User: The target is DNA-directed RNA polymerase subunit beta from Nocardia, possibly a single domain of it.

Target sequence: MAMVDDTLGAITMPAELAARVRLHMQRQGIRLGPIISHPRSSRWTWLVRPDIPDDVATFARLFRAQIAVARPGGEIALPSPVRRHRGFRCWSQAPADGYRPSGMVVLTAVDACGGLSRRHRC

Starting nanobody, numbered sequentially along the chain: QVQLQESGGGLVQAGGSLRLSCAASGITSSNNAVAWYRQTPGKQRERIAIILFSLPPTYVDSVKGRFTISRDDAKNTMYLQMNSLIPEDTAVYYCNLRPLFDDDGPRFWGRGTQVTVSS

Backbone model:
Amino acid sequence: MAMVDDTLGAITMPAELAARVRLHMQRQGIRLGPIISHPRSSRWTWLVRPDIPDDVATFARLFRAQIAVARPGGEIALPSPVRRHRGFRCWSQAPADGYRPSGMVVLTAVDACGGLSRRHRC
Amino acid sequence: QVQLQESGGGLVQAGGSLRLSCAASGITSSNNAVAWYRQTPGKQRERIAIILFSLPPTYVDSVKGRFTISRDDAKNTMYLQMNSLIPEDTAVYYCNLRPLFDDDGPRFWGRGTQVTVSS
Repeated sequence: MAMVDDTLGAITMPAELAARVRLHMQRQGIRLGPIISHPRSSRWTWLVRPDIPDDVATFARLFRAQIAVARPGGEIALPSPVRRHRGFRCWSQAPADGYRPSGMVVLTAVDACGGLSRRHRC
Repeated sequence: QVQLQESGGGLVQAGGSLRLSCAASGITSSNNAVAWYRQTPGKQRERIAIILFSLPPTYVDSVKGRFTISRDDAKNTMYLQMNSLIPEDTAVYYCNLRPLFDDDGPRFWGRGTQVTVSS
């Protein structure tokens, strides 16, 4: 488990949307950073720099679109180095260094992919 | 290149109102984070209001209910309506624009406009 703080944040979204967001970011030349797959819930989590404003109205809008932003003081469940298969959390994009994208940039990619209830092609 | 120019600052009595404007040139899209910051001497520049694409505006607690950020995309201008001003609002106010196409893209700043609230 890792703690959400002023250096580590997380954005969780449905896996189908996440796959489109990943492709969009790649097309735009944006580094992906670490991404966790949650097979049981069919969701992916981006690890990000936590720059999204901590505002109730913003988080409520995102939540209605099935997008969860981890709040300060929360926990992020990381893949186990020992347990690496069979429906457990795993890295869709493994950490390579300390890099994590801006949370706001990831949300812009989500919006471009129609994830905020707008219809856009990626 | 993006250039930002603030206007609307000045001296106002406590309880009064001001409307700040930030005219932007060189903008090629609306996928930006637009924000107002303020800075008092000896302190770090503080983001007080932000619009992030289609999401609701967000404010720090000290200005909620008194300040309103908005933008007019047709005029490439953003605004900060400041009501019920108090002496603690005295600061240099900066507009800020961050394109959200690049993770490491440039942040653009205006030169700032002074707001002074007298008691």

All structures and binding outcomes here are computed predictions, not measurements.

For the first step, I'm thinking about D102S in the binder's CDR3 loop. The starting design has no reliable placement on the target, so what D102 touches is unknown. Worth it?

Expert: Probably, yes. A gain in binding is predicted, and D102S becomes the running best. The binder now takes a defined position, with its S102 just grazing target V105. So faint a contact suggests that shedding the negative charge matters more than anything serine adds.

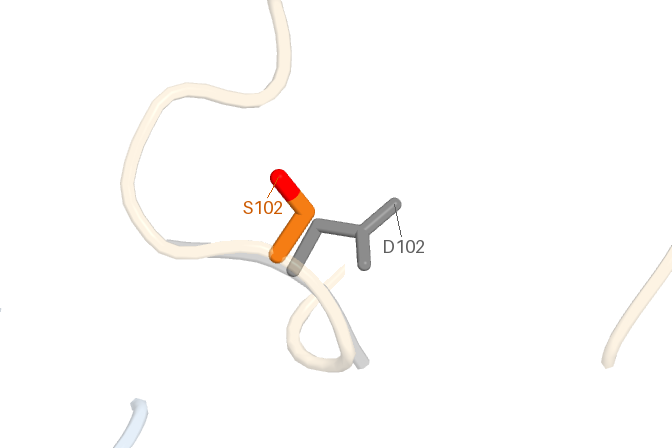
Binder mutation D102S, with the old side chain gray and the new one orange; target residues, blue in close-ups, are too distant to appear here. The close-ups each come from a single predicted structure, whose polar contacts are dashed; only those that persist from model to model count as bonds in the text.

User: In CDR2, binder F53 rests against target M104, L107, T108, D111 and L116, and binder L55 also meets L116. Tell me whether the F53L/L55F variant gains or loses affinity.

Expert: It is predicted to lose a great deal of affinity, and it has no dependable bound arrangement. Both positions stay hydrophobic, so shape may be the problem, though either mutation could be responsible.

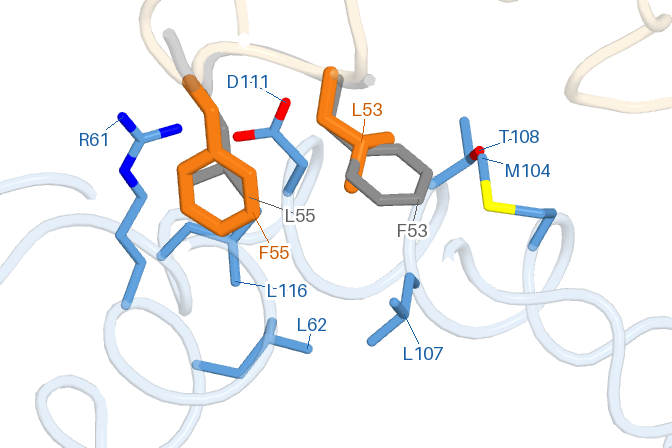
Binder mutations F53L/L55F among target R61, L62, M104, L107, T108, D111 and L116.

User: Binder D103, in CDR3, forms a salt bridge with target R49, hydrogen-bonds to target Y99 and the backbone of target S102, and lies against Y99 and P101. How is the thermodynamic favourability of binding affected by F53D/D103V, which also removes the CDR2 ring?

Expert: It goes down sharply in the prediction, leaving the binder's placement uncertain. Valine cannot make aspartate's polar bonds, and binder D53 would bring a negative charge near target D111. Either could contribute.

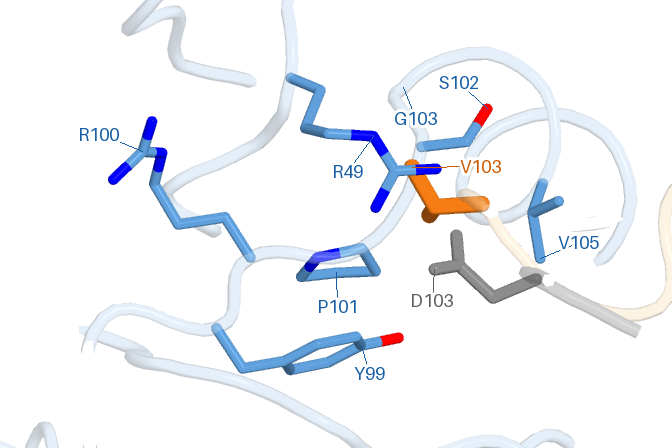
Binder mutation D103V, laid onto the earlier design's pose, near target R49, Y99, P101 and S102.

User: Binder P57, in CDR2, makes no consistent contact with the target. Is P57E an upgrade over the running best?

Expert: No, it's predicted to be a large downgrade, with no clear way of docking. The contacts don't explain this. Proline restricts the backbone and may hold CDR2 in shape, or the added charge may be unwelcome.

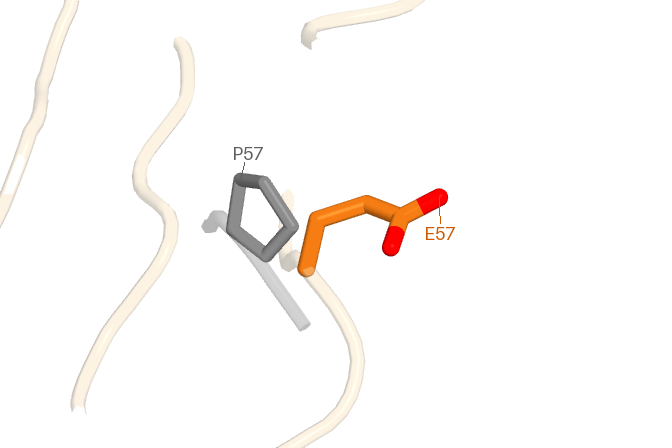
Binder mutation P57E, with no target residue near enough to draw.

User: Is it true that F53G, which strips the binder's ring away from the target helix around L107 and T108, would leave binding unaffected?

Expert: Yes, predicted binding is essentially unaffected, and the D102S design remains the running best. Binder G53 only brushes target D111, and binder R98 loses a hydrogen bond to target S102. The contacts don't explain why this costs so little, but the ring appears dispensable here despite its broad packing.

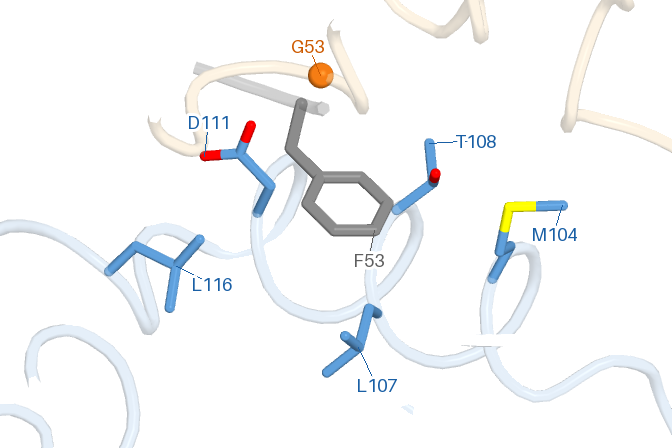
Binder mutation F53G beside target M104, L107, T108, D111 and L116.

User: Binder L55 leans on L116 in a target loop. Where does the L55I variant land relative to the running best?

Expert: Far below it in predicted binding, with no trustworthy pose. Isoleucine matches leucine in size but branches closer to the backbone, so this position probably depends on shape as well as hydrophobicity.

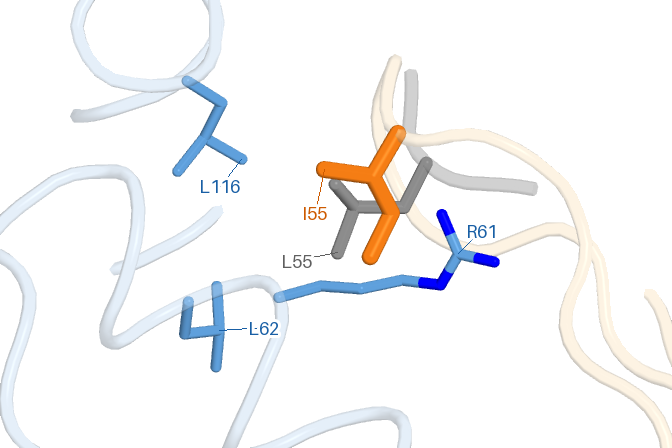
Binder mutation L55I beside target R61, L62 and L116.

User: I'm thinking about F53N/D103L, replacing the binder's ring on the target helix and its aspartate paired with target R49. Worth it?

Expert: Probably not; binding is predicted to fall steeply, and no convincing complex emerges. Both variants with a hydrophobic residue at binder position 103 fare badly, which fits a need for its polar bonds. Both also change F53, however, so the cause isn't isolated.

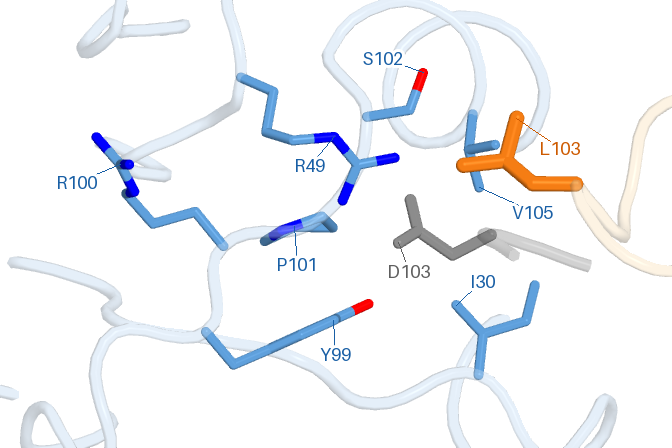
Binder mutation D103L near target I30, R49, Y99, P101 and S102.

User: Binder F53 and L55 both touch target L116. Tell me whether the F53N/L55Y variant gains or loses affinity.

Expert: It loses affinity in the prediction, and its position is too uncertain to assign contacts. A bulky tyrosine may fit poorly in leucine's place, although the asparagine could also matter.

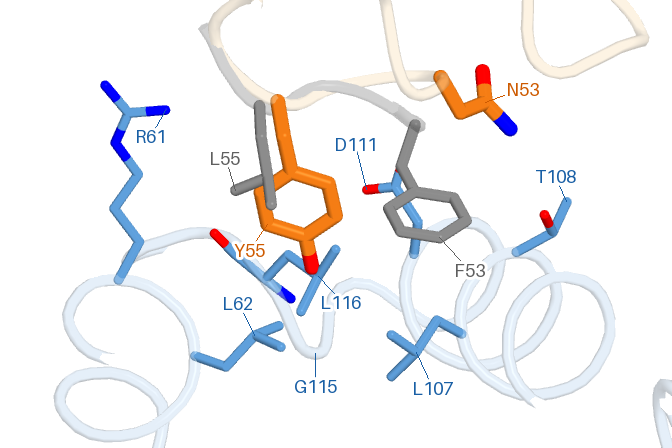
Binder mutations F53N/L55Y, laid onto the earlier design's pose, near target R61, L62, L107, T108, D111 and L116.

User: Binder L55 sits against target L116, while Y59, also in CDR2, has no lasting target contact. How is the thermodynamic favourability of binding affected by L55Q/Y59F?

Expert: It is computed to go down a long way, with no settled pose. Polar glutamine is probably a poor partner for the target's leucine, but an effect of Y59F cannot be excluded.

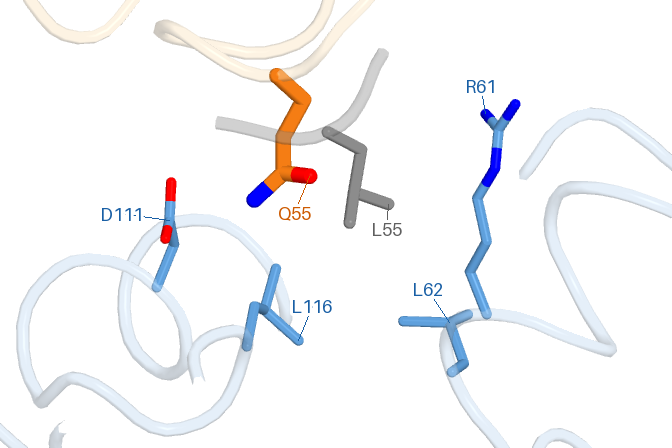
Binder mutation L55Q, laid onto the earlier design's pose, near target R61, L62, D111 and L116.

User: Binder A33, in CDR1, scarcely reaches target M104, and binder P106, in CDR3, has no regular contact. Is A33N/P106D an upgrade over the running best?

Expert: Yes, it's a predicted upgrade, and both mutations join D102S in the running best. Binder N33 now rests on target M104, while D106 has no steady partner. Binder framework residue R47 gains a salt bridge with target D55 and a hydrogen bond to the backbone of target D54.

Binder L52 moves its packing from target M104 to T58, binder L100 also leaves M104, and binder R98 no longer sits close to the like charge of target R49. Better charge pairing across the interface may explain the gain, though neither mutation can be credited alone.

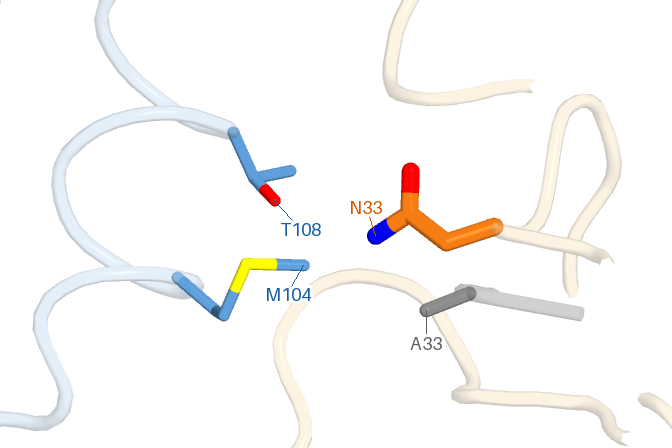
Binder mutation A33N beside target M104 and T108.

User: In CDR3, binder L100 lies against target T108, and binder G105 grazes target R49. Is it true that L100V/G105T would leave binding unaffected?

Expert: No, binding is predicted to rise greatly, and both mutations enter the running best. Binder V100 contacts target M104, V105 and T108, binder T105 also meets M104, and binder D104 gains a salt bridge with target R49. Meanwhile, binder F101 gives up its packing against target I30, T108 and A109.

Valine and threonine are compact, branched residues that may seat the loop more snugly on the helix. Their separate contributions are unknown.

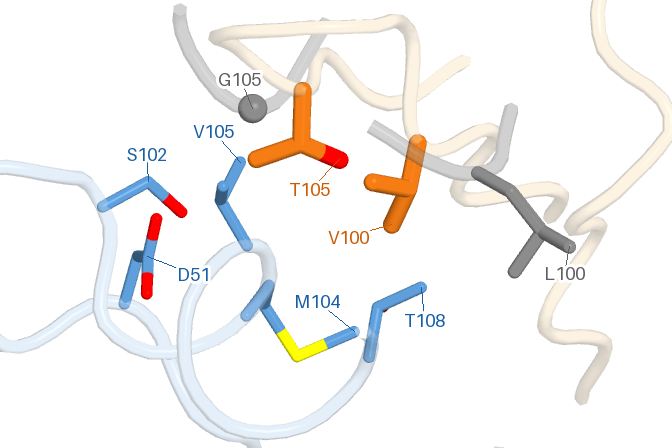
Binder mutations L100V/G105T among target D51, S102, M104, V105 and T108.

User: Binder F101 now only skims target V105. Where does the F101D variant land relative to the running best?

Expert: Below it in predicted binding. Binder D101 finds no stable contact. Losing so light a touch hardly explains the drop; perhaps the ring supports CDR3, or another negative charge disturbs this already acidic loop.

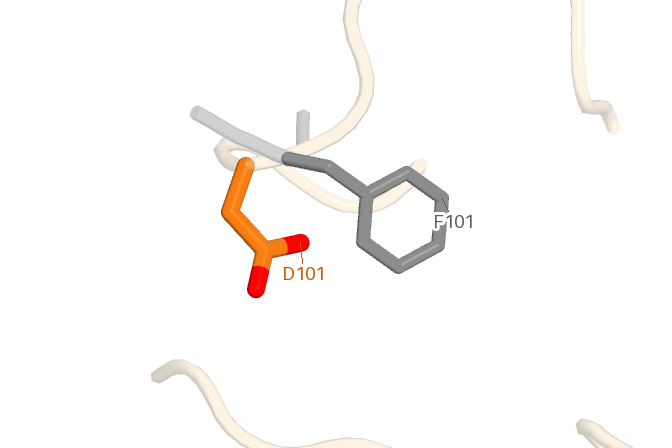
Binder mutation F101D, with no target residue close enough to show.

User: I'm thinking about F53S/S102R. Binder F53 still covers its patch around target L107 and T108, and binder S102 lightly touches target Q28, I30 and V105. Worth it?

Expert: Probably not; binding is predicted to fall heavily. Binder S53 contacts and hydrogen-bonds to target D111, and binder R102 brushes target I30 and V105, but the pose shifts. Binder L52 and T58 pick up packing with target M104 and D55, respectively.

Binder N33 loses target M104, binder R47 loses its bonds to target D54 and D55, and binder R98 again approaches target R49. Undoing those earlier gains probably outweighs the new hydrogen bond, whichever mutation drives the shift.

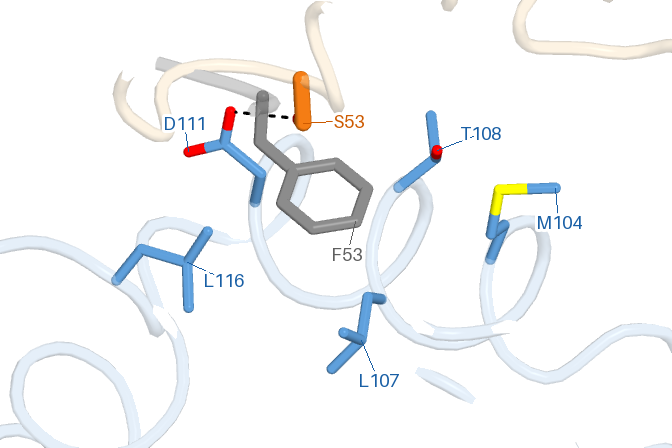
Binder mutation F53S beside target M104, L107, T108, D111 and L116.

User: Binder P56, in CDR2, presses against target R61 and hydrogen-bonds to it through the backbone. Tell me whether the P56Q variant gains or loses affinity.

Expert: It is expected to lose much of its affinity. Binder Q56 keeps no persistent target contact. Proline's rigid ring likely provides a packing surface while also aiming the backbone carbonyl at the arginine.

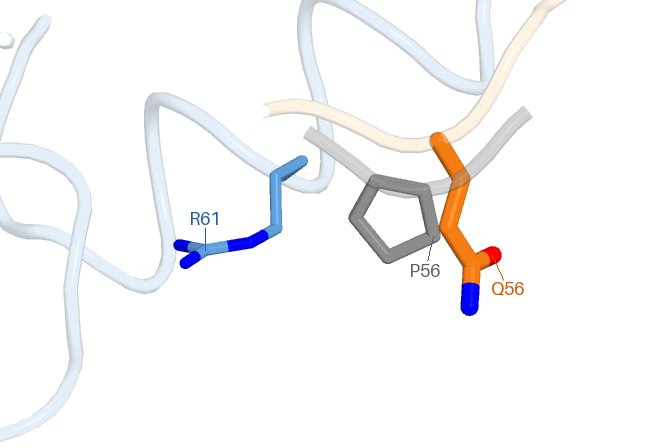
Binder mutation P56Q beside target R61.

User: Binder L52, in CDR2, nestles against target P53 and T58, while binder F101 just reaches target V105. How is the thermodynamic favourability of binding affected by L52A/F101L?

Expert: It goes down greatly in the prediction, and the binder cannot be placed reliably. Alanine may leave a gap where leucine packs. Replacing F101 alone is also unfavourable in an earlier step, so both mutations may contribute.

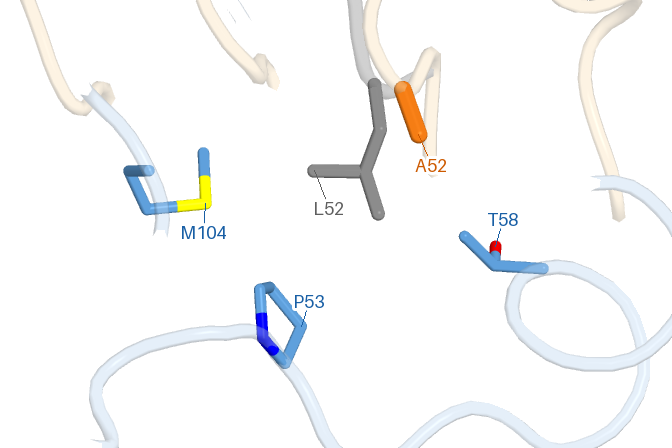
Binder mutation L52A beside target P53, T58 and M104.

User: Binder L55 contacts target L116, and binder V100 contacts target M104, V105 and T108. Is L55I/V100I an upgrade over the running best?

Expert: No, it's a large predicted downgrade, without a well-defined complex. L55I alone has a similar effect in the earlier design and could account for this, so little can be concluded about V100I.

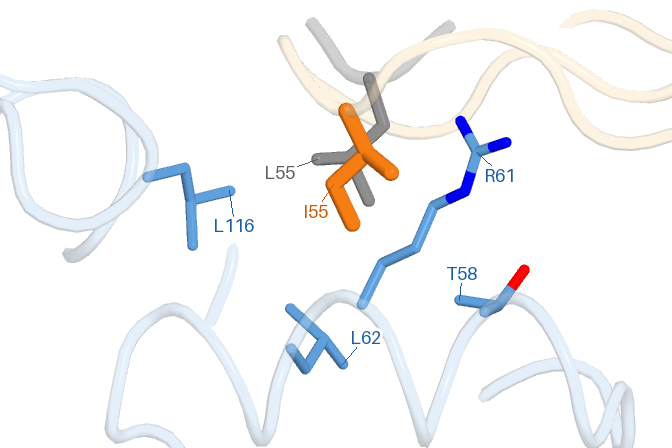
Binder mutation L55I near target T58, R61, L62 and L116.

User: Binder P57 now grazes target R61, and binder R98, in CDR3, lies on target P53. Is it true that P57D/R98F would leave binding unaffected?

Expert: No, binding is predicted to drop sharply, and no pose is dependable. As with P57E, swapping proline for an acidic residue may unsettle CDR2, although the rigid ring at position 98 could also fit poorly.

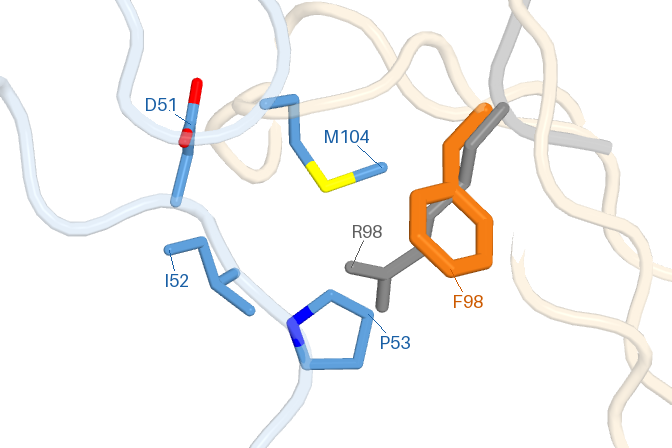
Binder mutation R98F, laid onto the earlier design's pose, near target D51, I52, P53 and M104.

User: Which design is best overall, and what does this target want from a binder?

Expert: The best is A33N/L100V/D102S/G105T/P106D, which has a confidently modelled interface and is predicted to bind far better than the start.

Its sequence: QVQLQESGGGLVQAGGSLRLSCAASGITSSNNNVAWYRQTPGKQRERIAIILFSLPPTYVDSVKGRFTISRDDAKNTMYLQMNSLIPEDTAVYYCNLRPVFSDDTDRFWGRGTQVTVSS

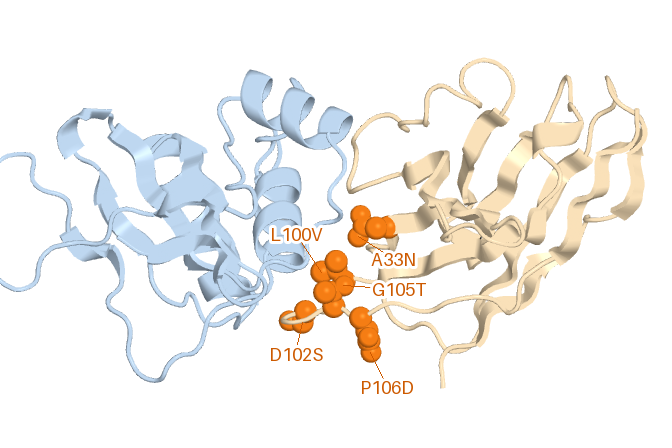
The whole final complex, with the target pale blue, the binder pale orange and side chains that differ from the start as orange spheres.

The predictions favor compact side chains against the target helix carrying M104, V105 and T108. Binder N33, V100 and T105 converge on M104, though each arrives as part of a pair of mutations. Complementary charges flank this packing: binder R47 pairs with target D55, and binder D104 with target R49. At binder position 102, small neutral serine is preferred to aspartate.

In CDR2, they favor leucine at 55 against target L116, proline at 56 against target R61, and proline at 57 despite its minimal contact. Keeping binder L52, R98 and D103 also looks prudent, on the weaker evidence of paired mutations. Binder F53 packs broadly, yet glycine does about as well in an earlier design.

The predictions argue against replacing those prolines, changing binder L55 even to isoleucine, placing aspartate at binder 101 or 102, and shifting the pose so that binder R47 loses its partners and binder R98 approaches target R49.